# An antibody Fv against a DUF1491 domain-containing protein

The surface this binder covers is centred on a helix that mixes hydrophobic and basic side chains, bordered by loops and parts of nearby strands. It belongs to a DUF1491 domain-containing protein from Rhodospirillales. All structures and binding outcomes here are computed predictions, with no measured affinities behind them.

Target sequence: MTEPKLKAKLFVHAAIRRCSAQAIPVVVAKRGDEDAGTILVRVYRGGGLYDIWSQARDAKGTLGWLKASGAEPVPEDRAESYVTRARDVDWDLWVLDVDSLDGTVPFIDHVIPANL

Starting Fv: VH: QVQLVQSGAEVKKPGASVKVSCKGSGYTFTDYFIHWVRQAPGQRLEWIGEILVPYGWTYYNQKFKGRVTLTVDISASTAYMELSSLRSEDTAVYYCARFVISDDDHPALDVWGQGTLVTVSS VL: DVVMTQSPLSLPVTPGEPASISCRSSQSISDDDLFTSLNWYLQKPGQSPQLLIYGISNRFSGVPDRFSGSGSGTDFTLKISRVEAEDVGVYYCMQLNPLTGTFGQGTKVEIK

Binder residues carry H: for the heavy chain or L: for the light chain, and target residues have no prefix. Numbering is sequential along each chain and follows no antibody scheme. Each candidate is made from, and compared with, the best design so far, called the parent.

## The helix and its flanks

What happens when L:L34V and L:P98G are made together? L:Leu34 in CDR-L1 rests against Val28, while L:Pro98 in CDR-L3 contacts Ile16 and forms a backbone hydrogen bond with Arg17.

Prediction: The pair is predicted to be deleterious, and the parent stays. The candidate cannot be placed reliably on the target, so its contacts are unknown. Valine's shorter reach or glycine's flexibility could be responsible.

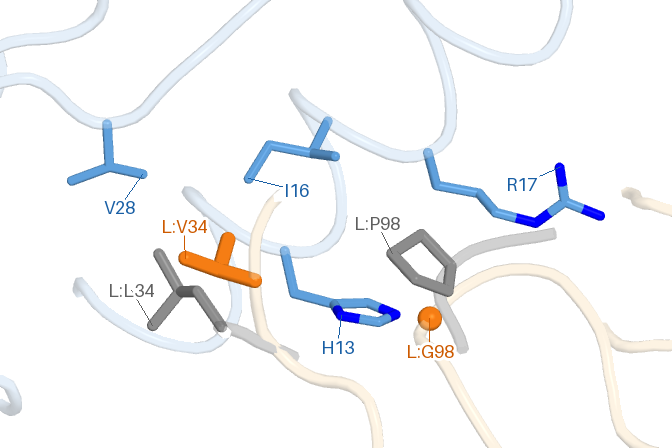
L:L34V and L:P98G overlaid on the parent's pose near Ile16, Arg17 and Val28, with old side chains in gray, new ones in orange and target residues in blue. In every panel, a dashed line is a polar contact in that particular model; the text goes by what most predictions agree on, which may be fewer bonds.

What does H:D31N do in CDR-H1, where H:Asp31 only grazes Leu6 and Leu10?

Prediction: The change is predicted to be neutral and is not kept. Asparagine brushes the same residues and Lys5, while some packing on Leu6 and Ala14 is lost elsewhere. The position seems too peripheral for its charge to matter.

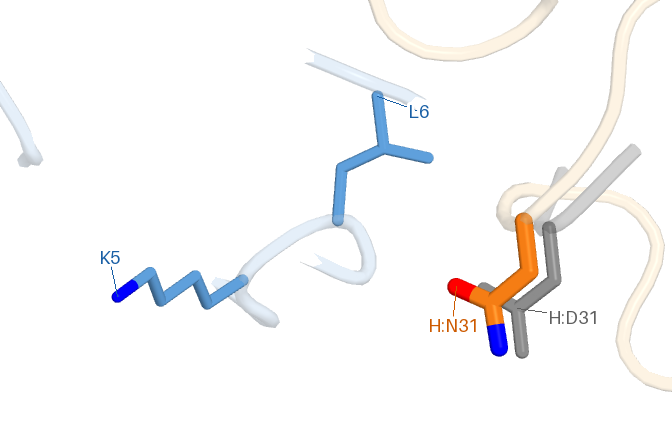
H:D31N beside Lys5 and Leu6.

How does CDR-H3 respond to H:I101L with H:D103S? H:Ile101 lies against Lys9, Leu10 and His13, and H:Asp103 sits near the similarly charged Glu34.

Prediction: Modelled binding is about the same, so neither change is retained. Leucine covers the same residues as isoleucine, and serine lightly touches Lys9 and Glu34. The charge repulsion disappears, but so does some packing on Leu6 elsewhere, and small effects may cancel.

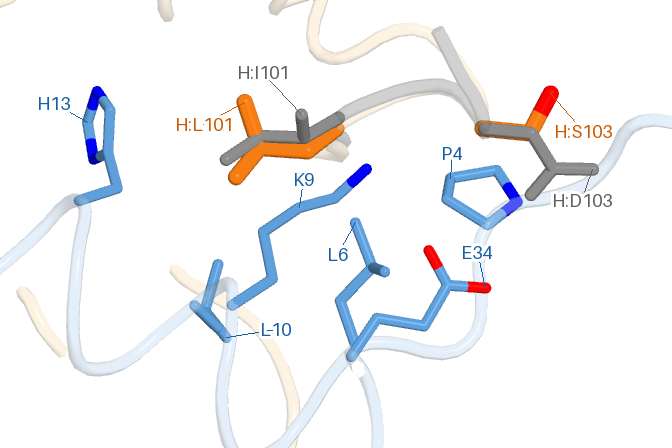
H:I101L and H:D103S with Lys9, Leu10, His13 and Glu34.

What if L:P98L replaces the proline that touches Ile16 and bonds through the backbone with Arg17?

Prediction: Predicted binding is weaker, and proline stays. No dependable pose emerges, so new contacts cannot explain the loss. Proline's ring restricts the backbone and may hold CDR-L3 in a shape that fits the helix.

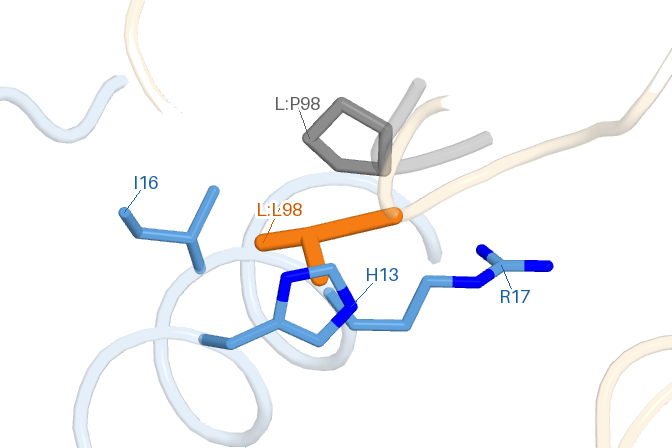
L:P98L overlaid on the parent's pose beside His13, Ile16 and Arg17.

What follows from H:Y59F, which removes the hydroxyl from a CDR-H2 ring lying against Arg17, Arg18 and Ala21?

Prediction: This candidate is predicted to be neutral, and the parent stands. Phenylalanine keeps the same partners, with some reshuffling of nearby packing. That suggests the hydroxyl adds little in this parent.

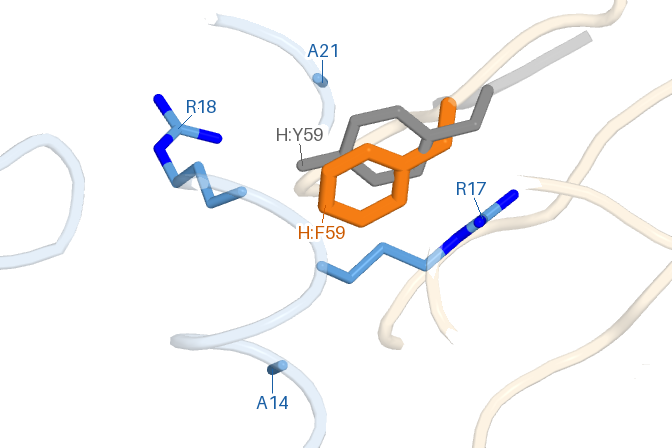
H:Y59F with Arg17, Arg18 and Ala21.

How does H:S102E fare in CDR-H3, where serine makes a backbone hydrogen bond with Lys9?

Prediction: Predicted binding is essentially unchanged, and serine remains. Glutamate only skims Lys9 and forms no salt bridge. The hydrogen bond goes, but H:Asp103 no longer sits close to Glu34, which may offset that loss.

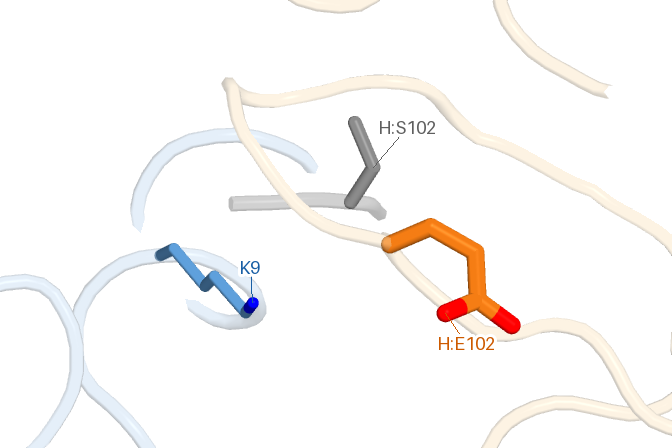
H:S102E next to Lys9.

## Around Arg17

What comes of pairing H:F33W with H:E50R? H:Phe33 in CDR-H1 covers Leu6, Leu10, His13 and Ala14, and H:Glu50 in CDR-H2 lies against Arg17 in a salt bridge.

Prediction: The modelled interface deteriorates sharply, with no trustworthy pose, and both changes are dropped. Arginine would put a positive charge opposite Arg17, and tryptophan may be too bulky for the space against the helix. This candidate cannot separate the two effects.

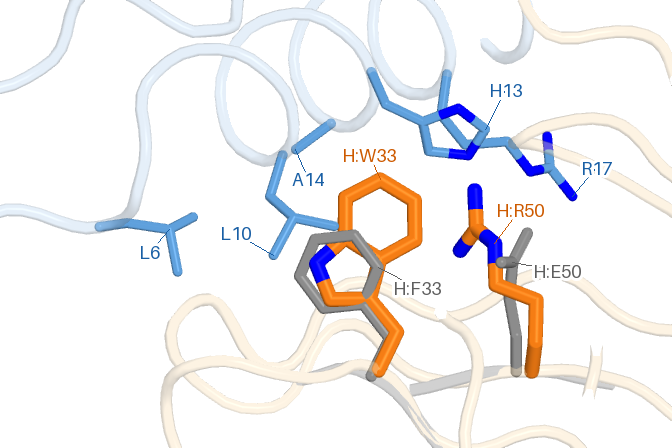
H:F33W and H:E50R overlaid on the parent's pose with Leu10, His13, Ala14 and Arg17.

What does L:G101D do at a CDR-L3 glycine that has no consistent contact with the target?

Prediction: It is predicted to boost binding greatly, and this candidate becomes the parent. The aspartate forms a salt bridge with Arg17, while packing elsewhere shows both gains and losses. Arginine's guanidinium group can engage more than one carboxylate, so the likely benefit is that both chains now hold the same target residue.

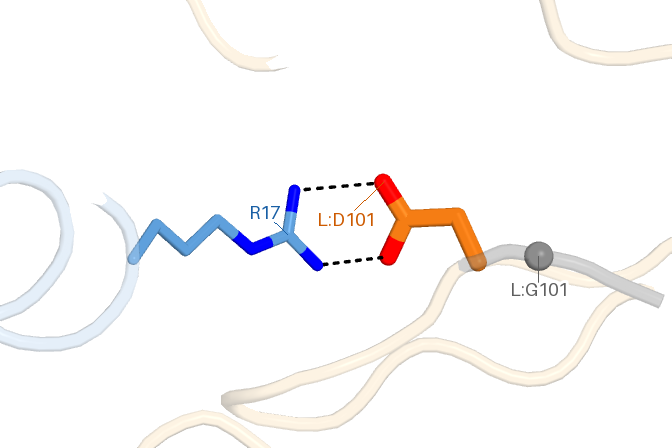
L:G101D with Arg17.

What is the effect of H:Y59N, with the tyrosine now resting on Arg17, Ser20 and Ala21?

Prediction: The change is predicted to diminish binding and is discarded. Asparagine makes only glancing contact with Arg17 and Ala21. Backbone hydrogen bonds from H:Ile101 and L:Pro98 also disappear, despite some new packing elsewhere. Since phenylalanine is tolerated in the earlier parent, the broad aromatic ring is probably what this position needs.

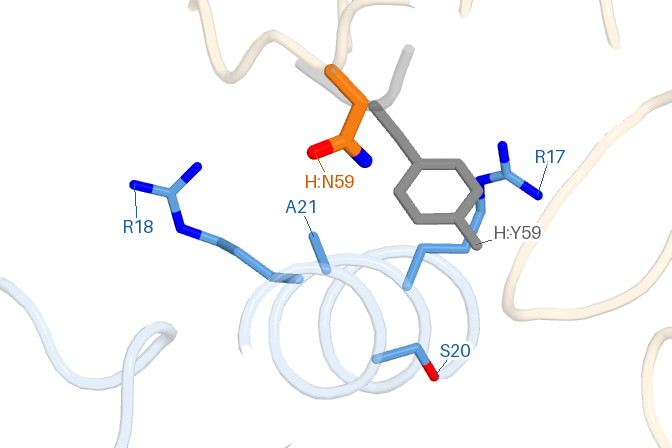
H:Y59N near Arg17, Ser20 and Ala21.

## Phe11, Ile16 and their neighbours

How does the interface respond to H:Y55K, at a CDR-H2 tyrosine that contacts Leu6 and Phe11?

Prediction: Predicted binding is stronger, and the change is carried forward. Lysine gives up the ring's packing and forms a salt bridge with Asp109 in a target loop. Pairing with that acid appears to be worth more than the hydrophobic contacts it replaces.

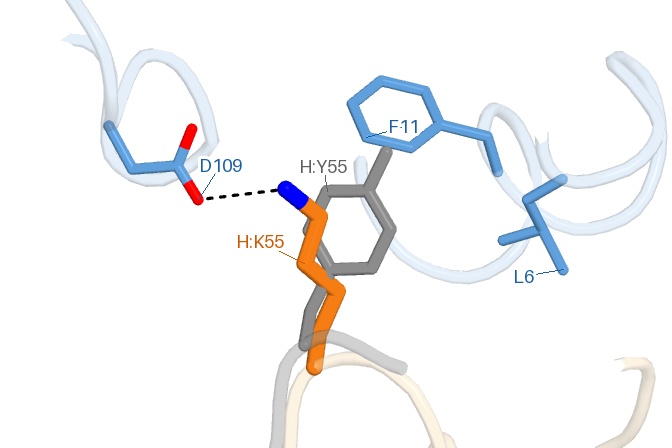
H:Y55K with Leu6, Phe11 and Asp109.

What does L:P98L do in this parent, where the proline's contact is its backbone hydrogen bond with Arg17?

Prediction: It is again predicted to be deleterious, and proline is kept. Leucine preserves the bond and lies against His13 and Ile16. However, L:Phe35 loses contact with Ile16, and hydrogen bonds from H:Tyr59 to Ser20 and H:Ile101 to Lys9 vanish. The larger, more flexible residue may gain its contacts at the expense of the overall fit.

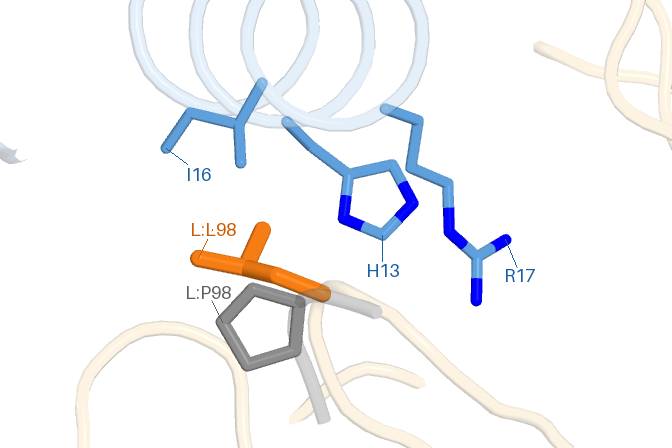
L:P98L with His13, Ile16 and Arg17.

## Lys9, His13 and the Glu34 loop

What happens when H:D105L accompanies L:L99T? In this parent, H:Asp105 in CDR-H3 sits near the negative charge of Glu34, and L:Leu99 in CDR-L3 grazes Ile16, Arg17 and Ser20.

Prediction: The pair is predicted to be beneficial, and both changes enter the parent. H:Leu105 settles against Lys9, Arg31 and Trp94, while L:Thr99 just brushes Arg17 and Ser20. Among other shifts, H:Asp103 gains a salt bridge with Lys9, H:Glu50 gains a hydrogen bond with His13, and L:Leu34 loses contact with Arg31 and Trp94. Exchanging a repelled acid for nonpolar packing is a plausible cause, though neither change is tested alone.

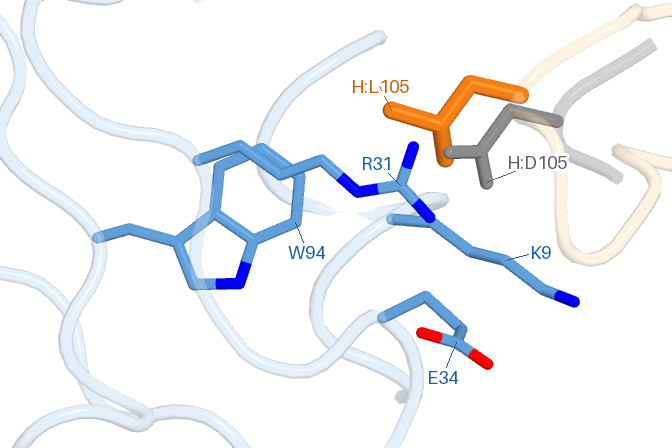
H:D105L among Lys9, Arg31, Glu34 and Trp94.

What about H:F33L, where the phenylalanine ring now lies on Leu10, His13 and Ala14?

Prediction: The modelled interface improves, giving a new parent. Leucine holds on to Leu10 and His13, H:Leu52 takes over Ala14, and H:Glu50 now packs against His13. A smaller hydrophobic side chain may let its neighbours sit closer to the helix.

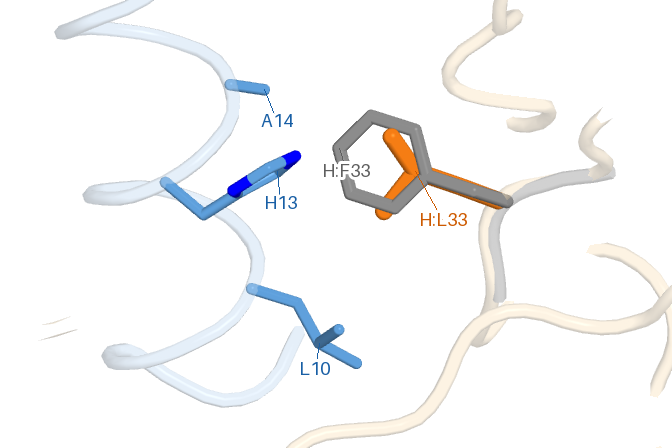
H:F33L with Leu10, His13 and Ala14.

How does H:D103N fare? H:Asp103 has a salt bridge with Lys9 and a backbone hydrogen bond with Arg31, and it touches Glu34, with the charges of Glu34 and Asp35 close by.

Prediction: The change is predicted to be neutral, so aspartate stays. Asparagine hydrogen-bonds to Lys9 and keeps the Arg31 and Glu34 contacts. Removing the charge ends both an attraction and a repulsion, which probably balance.

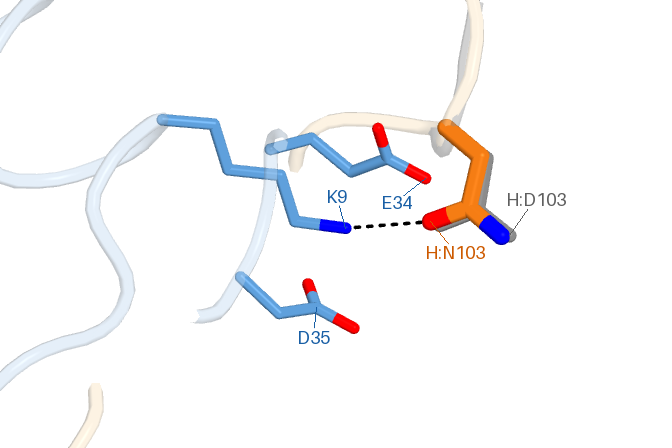
H:D103N with Lys9, Glu34 and Asp35.

What follows from H:E50V, at the glutamate that touches and hydrogen-bonds to His13 and forms a salt bridge with Arg17?

Prediction: Predicted binding is far weaker, and the parent is retained. Valine scarcely reaches Arg17, and packing along the helix rearranges. A short nonpolar side chain can replace neither polar interaction, and L:Asp101 apparently cannot make up for their loss.

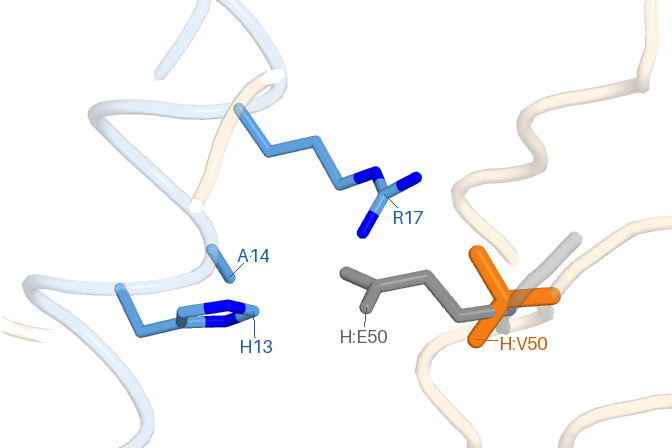
H:E50V with His13, Ala14 and Arg17.

What does H:S102E do now that the serine only skims Lys9?

Prediction: Modelled binding holds level, and the change is not adopted. Glutamate lightly touches Glu34. H:Asp103 loses its bonds to Lys9 and Arg31 along with its repulsion from Glu34, which H:Asp104 and H:Leu105 now approach. The loop seems to rearrange without net benefit.

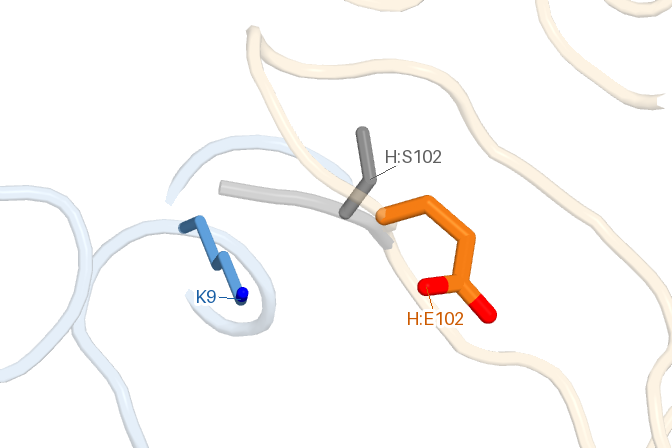
H:S102E shown with Lys9.

And what of H:S102D, which puts a shorter acid in place of that same serine beside Lys9?

Prediction: This too is predicted to be neutral, and serine stays. Aspartate merely brushes Lys9. The side chain here probably engages the target too little for either acid to count.

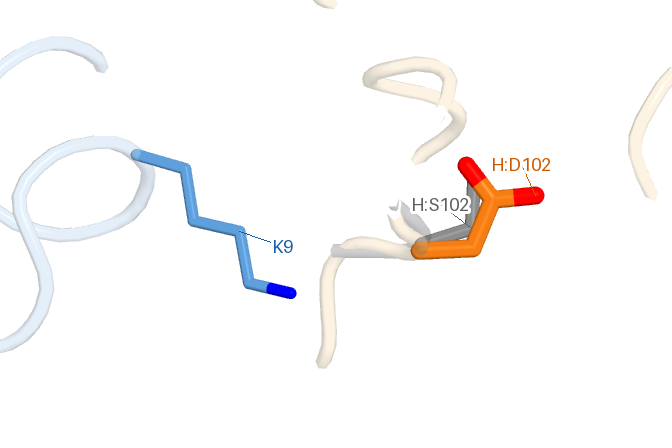
H:S102D beside Lys9.

## The whole interface

The best design carries H:F33L, H:Y55K, H:D105L, L:L99T and L:G101D. Its predicted binding is far stronger than that of the starting Fv, and its interface is modelled with confidence.

Final Fv: VH: QVQLVQSGAEVKKPGASVKVSCKGSGYTFTDYLIHWVRQAPGQRLEWIGEILVPKGWTYYNQKFKGRVTLTVDISASTAYMELSSLRSEDTAVYYCARFVISDDLHPALDVWGQGTLVTVSS VL: DVVMTQSPLSLPVTPGEPASISCRSSQSISDDDLFTSLNWYLQKPGQSPQLLIYGISNRFSGVPDRFSGSGSGTDFTLKISRVEAEDVGVYYCMQLNPTTDTFGQGTKVEIK

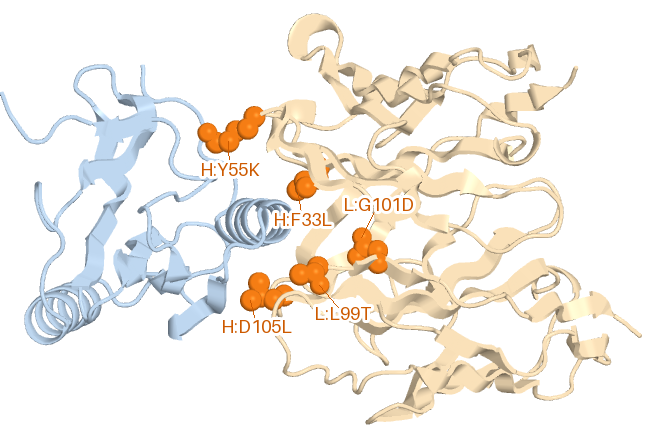
The final complex, with the target in pale blue, the binder in pale orange and side chains that differ from the start as orange spheres.

The predictions favor, above all, acids around Arg17. H:Glu50 and L:Asp101 both form salt bridges with it, supported by backbone hydrogen bonds from L:Asn97 and L:Pro98 and by an aromatic ring at H:59. They also favor lysine at H:55, within reach of Asp109.

Along the helix, the favored surface is hydrophobic. H:Leu33, H:Phe99 and H:Ile101 cover Leu10 and His13, with leucine preferred to phenylalanine at H:33. H:Trp57 and L:Phe35 make broad contacts, though neither is varied. Leucine at H:105 appears to suit the patch by Lys9, Arg31 and Trp94, at least alongside L:Thr99.

The predictions argue against removing the acid at H:50, exchanging the ring at H:59 for a small polar group, or replacing L:Pro98. They show little to gain from the polar swaps tried at H:31, H:102 and H:103.